The target is a superfamily II DNA and RNA helicase from Vibrio, or possibly one domain of it, with this sequence: MFHLHTTNRLAVTHHHWAHQSESIKRLAGLSDQKQWILFTAECPRPSLDIFSSYNVNCGNMIHLKPSKTLCERAIVEKAIKSRNASAIVASNKISTFDQKVLSDLAAEYGCQVIFIEKGHMHYH

The binder is a nanobody, and it starts as: QVQLQESGGGLVQPGGSLRLSCAASGFTFSDHYMSWVRQAPGEGREWVSGINARGDETDYADSVKGRFTIARDNVKNTLYLLMDSLKSDDTAVYYCAKGPPGFDGLFYYPLGSWGQGTQVTVSS

Structure prediction before any mutation:
């Protein structure tokens, strides 16, 4: 039996997502829909072990690679307008004003945007 | 309903070449980001390469960069992976994966929505 594939676990991702349990719980219900759950590149890579432990259906999850041309706010807006996502998880580095604008836009397009604290590998 | 059918796998000697194909139906192929993922025996899935909807932006995992080429034909609704300089470490089942529409200019790590796969075996 080979060991678990280490690319599903970032060196510090368990710590990052351990602080985000409320956000992960919100995704469980949304993950049962046919649409995608999108994580921006600024988010820690989702740990499938942790998300599955909260009963999130990970089959519709996508983690975006960094964009060379669009900032995170623009990516979230683009994903909302696609109508193909039930949830978009983004970092709270997006300004409070833009978070409000994006949340209102998401409500109009029938999806939910969740803003999480960006984890750091170098706390303390 | 979405159908993705991979083909073109087989047994090849190290240093050899293969061309994989993925025939797509049940969605507007030209609107979707597409990618190849692979799964070696006893390991987790590994993202190999991605291509945007228009086919003019591509990206590769470091392990295959310079050896593999992703391409698409939006008239024939077919995704390709041209594999050169094959190594034993390239032995895996290769899957074609569909991304969400409307995300031109973005690259993704898909976690679901792929075909049945085609076996590539590189054996010395």
């Amino acid at each position: 039996m080979f060991h678990l594939h280490t690319t599903n676990r970032l060196a510090v991702t368990h710590h990052h997502w351990a602080h985000q349990s409320e956000s992960i719980k919100r995704l469980a219900g949304l993950s049962d829909q046919k649409q995608w759950i999108l994580f921006t590149a600024e988010c820690p890579r989702p740990s499938l072990d942790i998300f599955s432990s909260y009963n999130v259906n990970c089959g519709n999850m996508i983690h975006l690679k960094p964009s060379k041309t669009l900032c995170e706010r623009a990516i979230v807006e683009k994903a909302i307008k696609s109508r193909n996502a039930s949830a978009i998880v983004a970092s709270n580095k997006i300004s409070t004003f833009d978070q409000k604008v994006l949340s209102d836009l998401a409500a109009e397009y029938g999806c939910q945007v969740i803003f999480i604290e960006k984890g750091h590998m170098h706390y303390h | 309903q979405v159908q993705l059918q991979e083909s073109g796998g087989g047994l090849v000697q190290p240093g050899g070449s293969l061309r994989l194909s993925c025939a797509a139906s049940g969605f507007t192929f030209s609107d979707h980001y597409m990618s190849w993922v692979r799964q070696a025996p006893g390991e987790g899935r590994e993202w190999v390469s991605g291509i945007n909807a228009r086919g003019d932006e591509t990206d590769y995992a470091d392990s295959v960069k310079g050896r593999f080429t992703i391409a698409r034909d939006n008239v024939k609704n077919t995704l390709y992976l041209l594999m050169d300089s094959l190594k034993s470490d390239d032995t895996a089942v290769y899957y074609c994966a569909k991304g969400p529409p409307g995300f031109d200019g973005l690259f993704y790590y898909p976690l679901g929505s792929w075909g049945q796969g085609t076996q590539v075996t590189v054996s010395s």

The site centers on target strands carrying W36, L38 and the run from M61 to L64. Helices contribute L48, I75, K78, A79 and S82, and loops add residues such as R45, P46, K65 and N84. We number sequentially along each chain, without an antibody scheme. Every residue we meet from 98 to 113 is in the binder's CDR3 loop, and lower numbers are the target's unless I say otherwise.

At the start, the binder's F107, Y109 and L111 form backbone hydrogen bonds with the target's K65, H63 and M61, much like a neighboring strand. All the structures here are predicted, and every change in binding is calculated from them rather than measured.

We begin with L111I, and predicted binding is essentially unchanged. Leucine rests on the target's M61 and bonds to its backbone. Isoleucine does both and also reaches P46 and I62, but the added contacts bring no clear benefit. The starting sequence remains the best design so far.

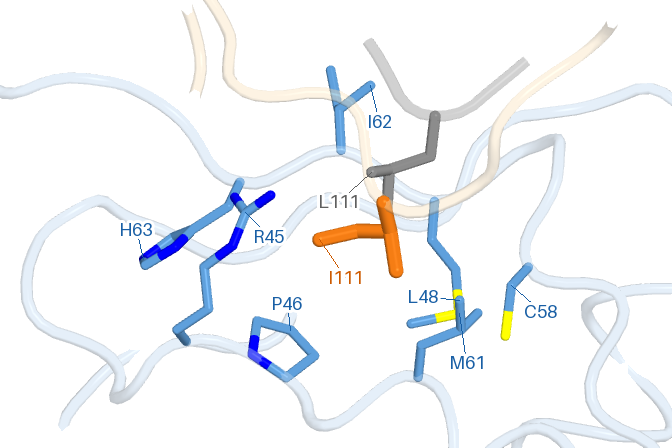
L111I beside target P46, M61 and I62, with the old side chain gray, the new one orange and target residues blue. The close-ups each come from a single predicted structure, whose polar contacts are dashed; only those that persist from model to model count as bonds in the text.

Next, P101Y gives a poorer predicted binder. Proline lies against the target's N84, whereas the tyrosine design cannot be placed reliably. Perhaps the large ring fits badly, or the loop misses proline's stiffness.

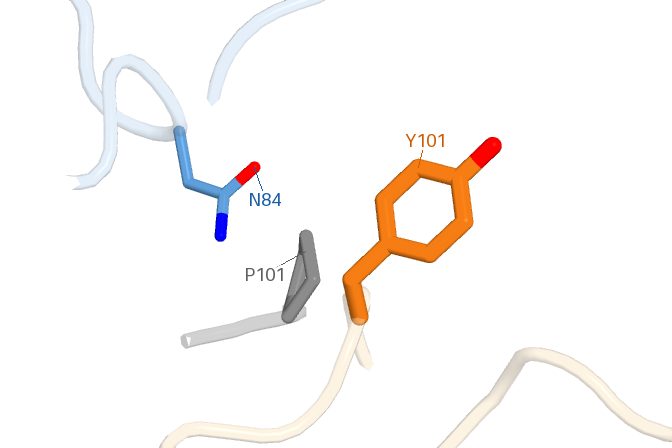
P101Y next to target N84.

G99Y with F107E is disfavored by the calculation. G99 only grazes W36, while F107 lies along K65 and bonds to its backbone. You might expect glutamate to pair with that lysine, but there is no dependable structure to show it, and either edit could be responsible.

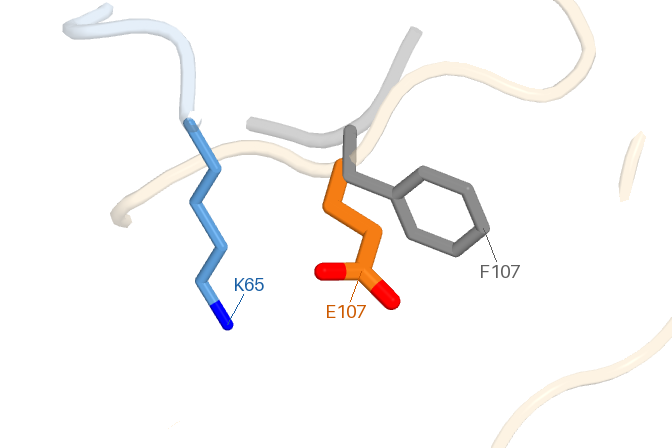
F107E next to target K65.

Combining P100I and G102V also makes a poorer predicted binder. P100 sits against the hydrophobic W36 and I62, and G102 just brushes K78. The new arrangement is uncertain, though replacing proline and glycine with branched residues could plausibly disturb a turn.

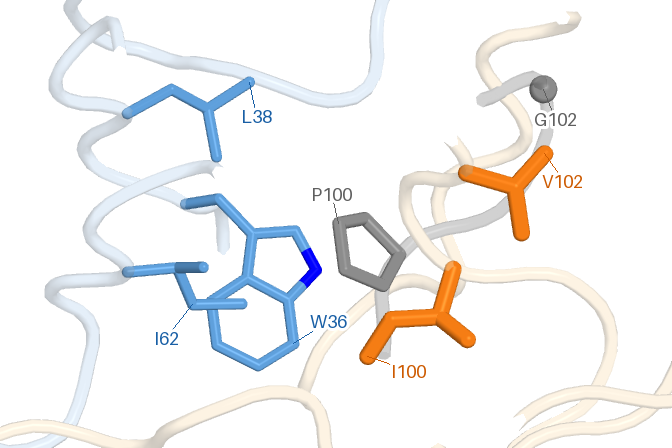
P100I and G102V with target W36, L38 and I62.

The calculation disfavors P100G with Y109H as well. These edits remove the proline ring from W36 and I62 and shrink the aromatic side chain that meets H63 and K65. Less packing and a looser loop may be the cost, but the new contacts cannot be read with confidence.

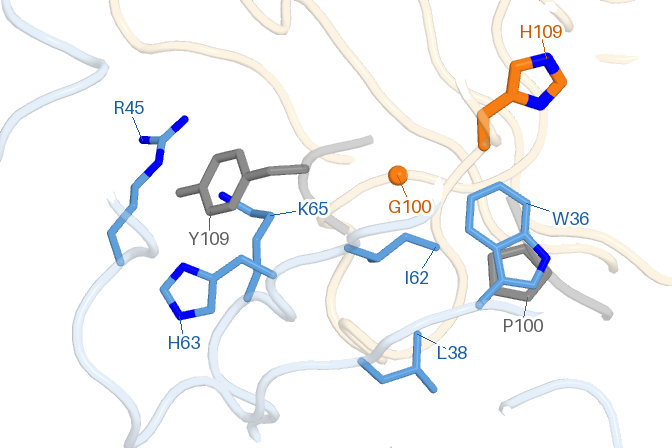
Y109H and P100G laid onto the earlier design's pose, with target W36, I62, H63 and K65.

Now take F103L with L111I, which is a better predicted binder. F103 touches L38, A79 and S82, and leucine keeps the two hydrophobic partners while letting go of the serine. I111 again adds P46 and I62. Since L111I alone makes little difference, the gain points to F103L, at least alongside I111. A smaller aliphatic group may settle more easily between strand and helix. We carry both edits forward.

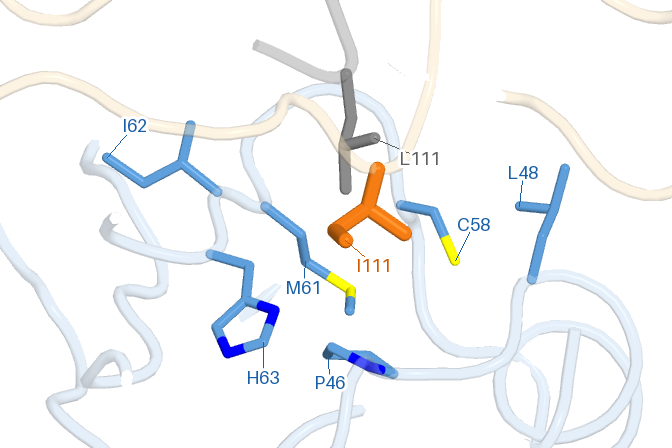
L111I among target P46, L48, M61 and I62.

From there, G99N with L103F is strongly disfavored. Asparagine replaces a glycine that scarcely meets W36, and phenylalanine returns where leucine contacts L38 and A79. No trustworthy placement emerges. The result fits a preference for leucine at 103, but G99N may share the blame.

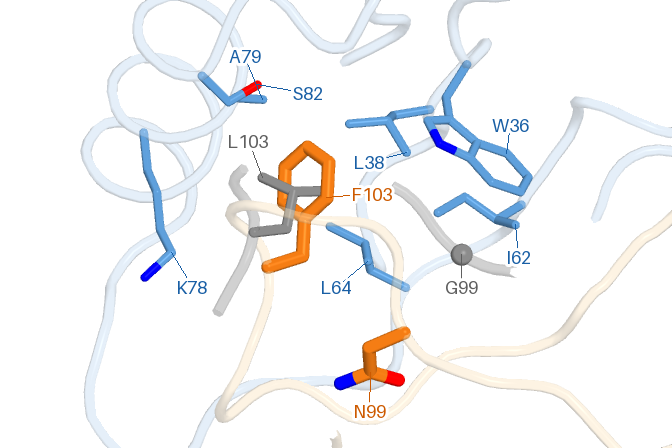
L103F and G99N with target W36, L38, A79 and S82.

The single edit P110V yields a far better predicted binder. Proline and valine both only skim M61 and I62, so their own contacts don't explain it. Elsewhere, P101 gains a backbone hydrogen bond to N84, and the binder's D59 loses its salt bridge to the target's K65. My inference is that valine, which suits extended backbones, helps its neighbors Y109 and I111 lie along the target strand. This becomes the best design so far.

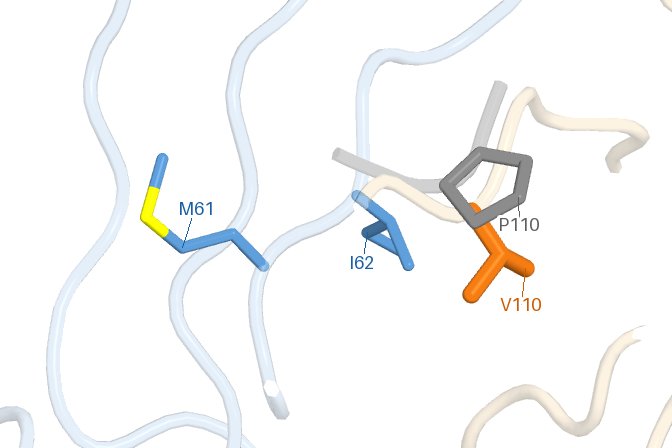
P110V beside target M61 and I62.

K98M with P100I is a far poorer predicted binder. Beforehand, K98 has only glancing contact with W36, and P100 leans on W36 and I62. Afterward, the binding geometry is unresolved. Both designs containing I100 have lost ground, though neither tests it alone.

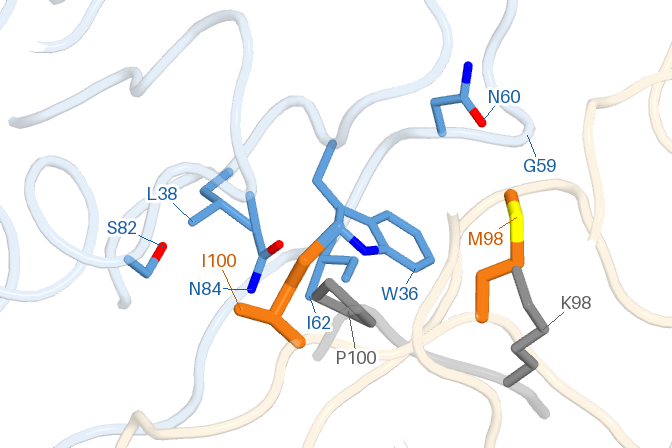
P100I and K98M with target W36, N60 and I62.

The calculation strongly disfavors L103N. Leucine nestles against L38 and A79, while asparagine holds no lasting contact with the target. L106 also loses I75, and the return of the binder's D59 salt bridge does not compensate. Because the two side chains are similar in size, this suggests that the patch needs a nonpolar partner.

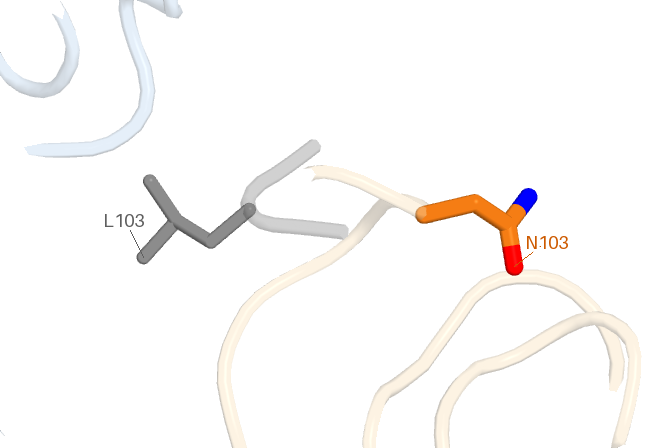
L103N, with the old binder laid onto the new pose.

With Y108V and V110I, we get a much poorer predicted binder. Tyrosine spans I62 and L64, but valine reaches only L64. Position 110 stays at the fringe of M61 and I62, and L103 loses A79. The shorter reach at 108 is a plausible cause, although the edits are not separated.

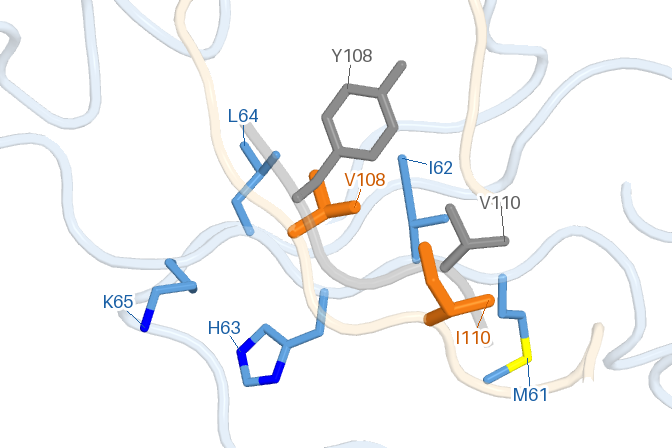
Y108V and V110I along target M61 through K65.

P100M together with F107W is favored by the calculation. Methionine keeps proline's contacts with W36 and I62 and extends to N84. In the best design so far, F107 offers K65 only a backbone hydrogen bond, and tryptophan keeps that bond while also lying against the lysine. A flexible nonpolar chain and a broad ring may each cover more target surface, but we cannot divide the credit. Both edits are kept.

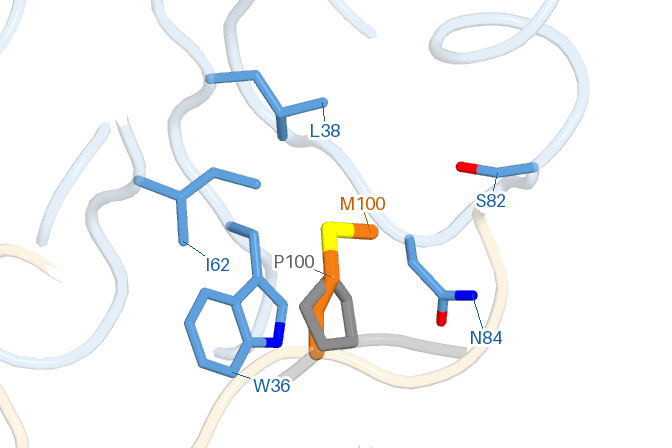
P100M among target W36, I62 and N84.

Y108F with Y109E makes a poorer predicted binder. Phenylalanine preserves the contacts with I62 and L64. At 109, tyrosine presses against R45, H63 and K65, and glutamate trades that packing for a salt bridge with R45, keeping the backbone bond to H63. I111 also picks up R45. The charge pair may not repay the loss of the ring, though the missing hydroxyl at 108 could matter too.

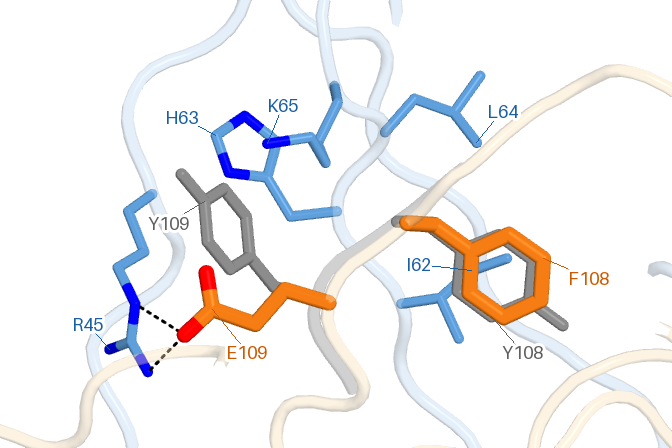
Y109E and Y108F with target R45 and I62 through K65.

L103Y plus Y108N is heavily disfavored. L103, which now sits against K78 and A79, becomes a bulky aromatic, while the ring covering I62 and L64 becomes a small polar amide. Crowding at one position and lost packing at the other are both possible, but the modelled complex is too uncertain to tell.

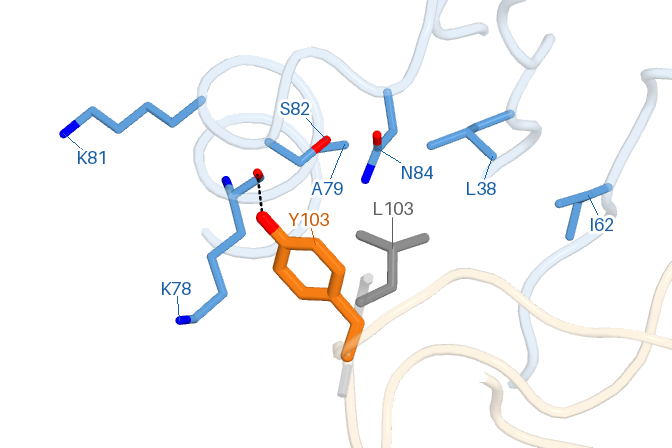
L103Y among target L38, K78, A79 and S82.

Y108S on its own gives a far poorer predicted binder. Tyrosine bridges I62 and L64, and with serine the binder finds no convincing position. This isolates 108 and supports the idea that these hydrophobic target residues need a large side chain over them.

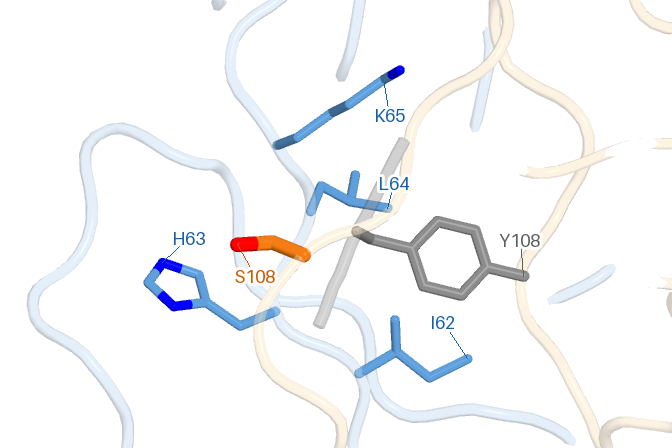
Y108S beside target I62 through K65.

M100P with W107G is also strongly disfavored. It removes the methionine touching W36, I62 and N84 and strips the ring from K65, leaving no reliable structure. Proline at 100 is compatible with earlier designs, so I suspect the glycine, without a single edit to confirm it.

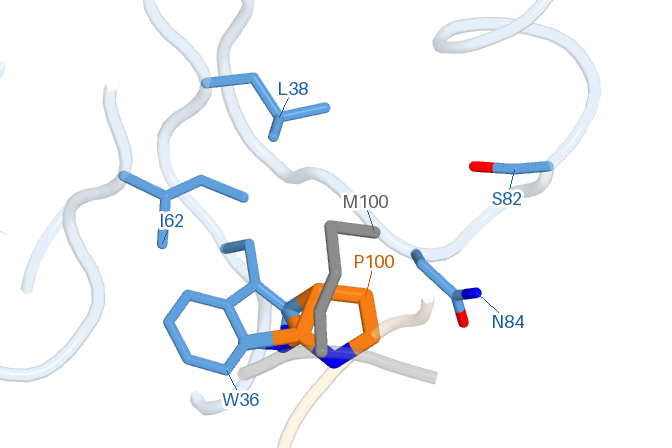
M100P among target W36, I62 and N84.

Pairing G99F with S113T produces a much poorer predicted binder. Phenylalanine, like glycine, hardly engages W36. Serine hydrogen-bonds to the backbone of G59, while threonine has no stable partner. The whole binder shifts: its H32 gains hydrogen bonds to the target's Q33 and N60, its K98 meets W36, and its W47 leaves the target's K65. Either edit might drive that movement.

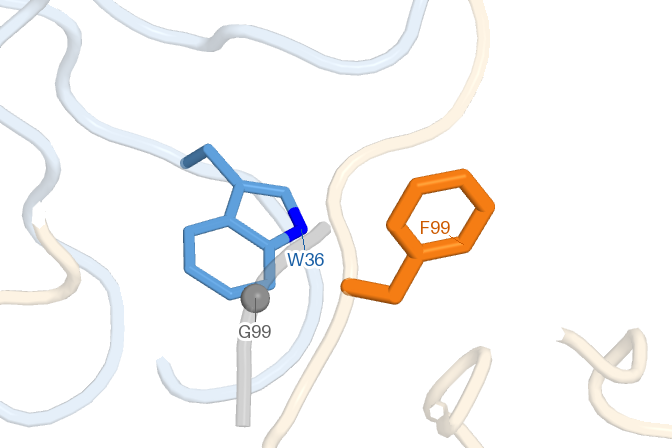
G99F next to target W36.

The best design overall therefore carries P100M, F103L, F107W, P110V and L111I. It is a far better predicted binder than the start, with a confidently modelled interface, and its sequence is: QVQLQESGGGLVQPGGSLRLSCAASGFTFSDHYMSWVRQAPGEGREWVSGINARGDETDYADSVKGRFTIARDNVKNTLYLLMDSLKSDDTAVYYCAKGMPGLDGLWYYVIGSWGQGTQVTVSS

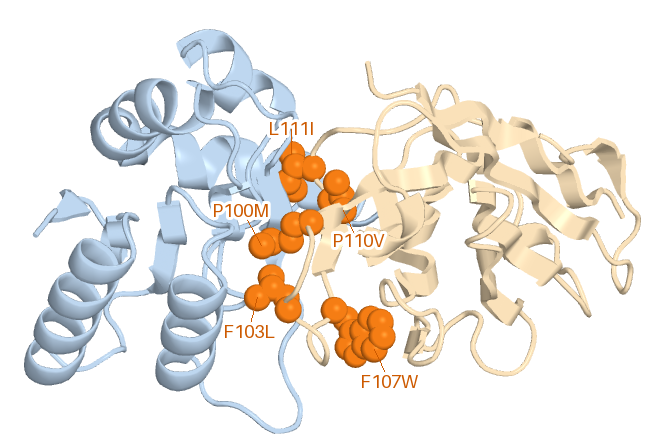
The whole final complex, with the target pale blue, the binder pale orange and side chains that differ from the start as orange spheres.

So what does this target want? The predictions favor a CDR3 that pairs backbone to backbone with it, through binder positions 107, 109, 111 and 112 against target K65, H63, M61 and C58. Within that stretch they strongly prefer valine to proline at 110, and they accept leucine or isoleucine at 111.

For side chains, they favor leucine at 103 against the helix, a large ring such as tyrosine at 108 over I62 and L64, and proline at 101 beside N84. Methionine at 100 and tryptophan at 107 are favored as a pair. The best design also keeps L106 against I75 and K78, Y109 across R45, H63 and K65, and S113 bonded to G59.

The clearest things to avoid are small polar residues at 103 and 108. Less certainly, because those edits come in pairs, the predictions discourage aromatics at 103, replacing the glycine at 99, and giving up the rings at 107 and 109, even in exchange for a salt bridge.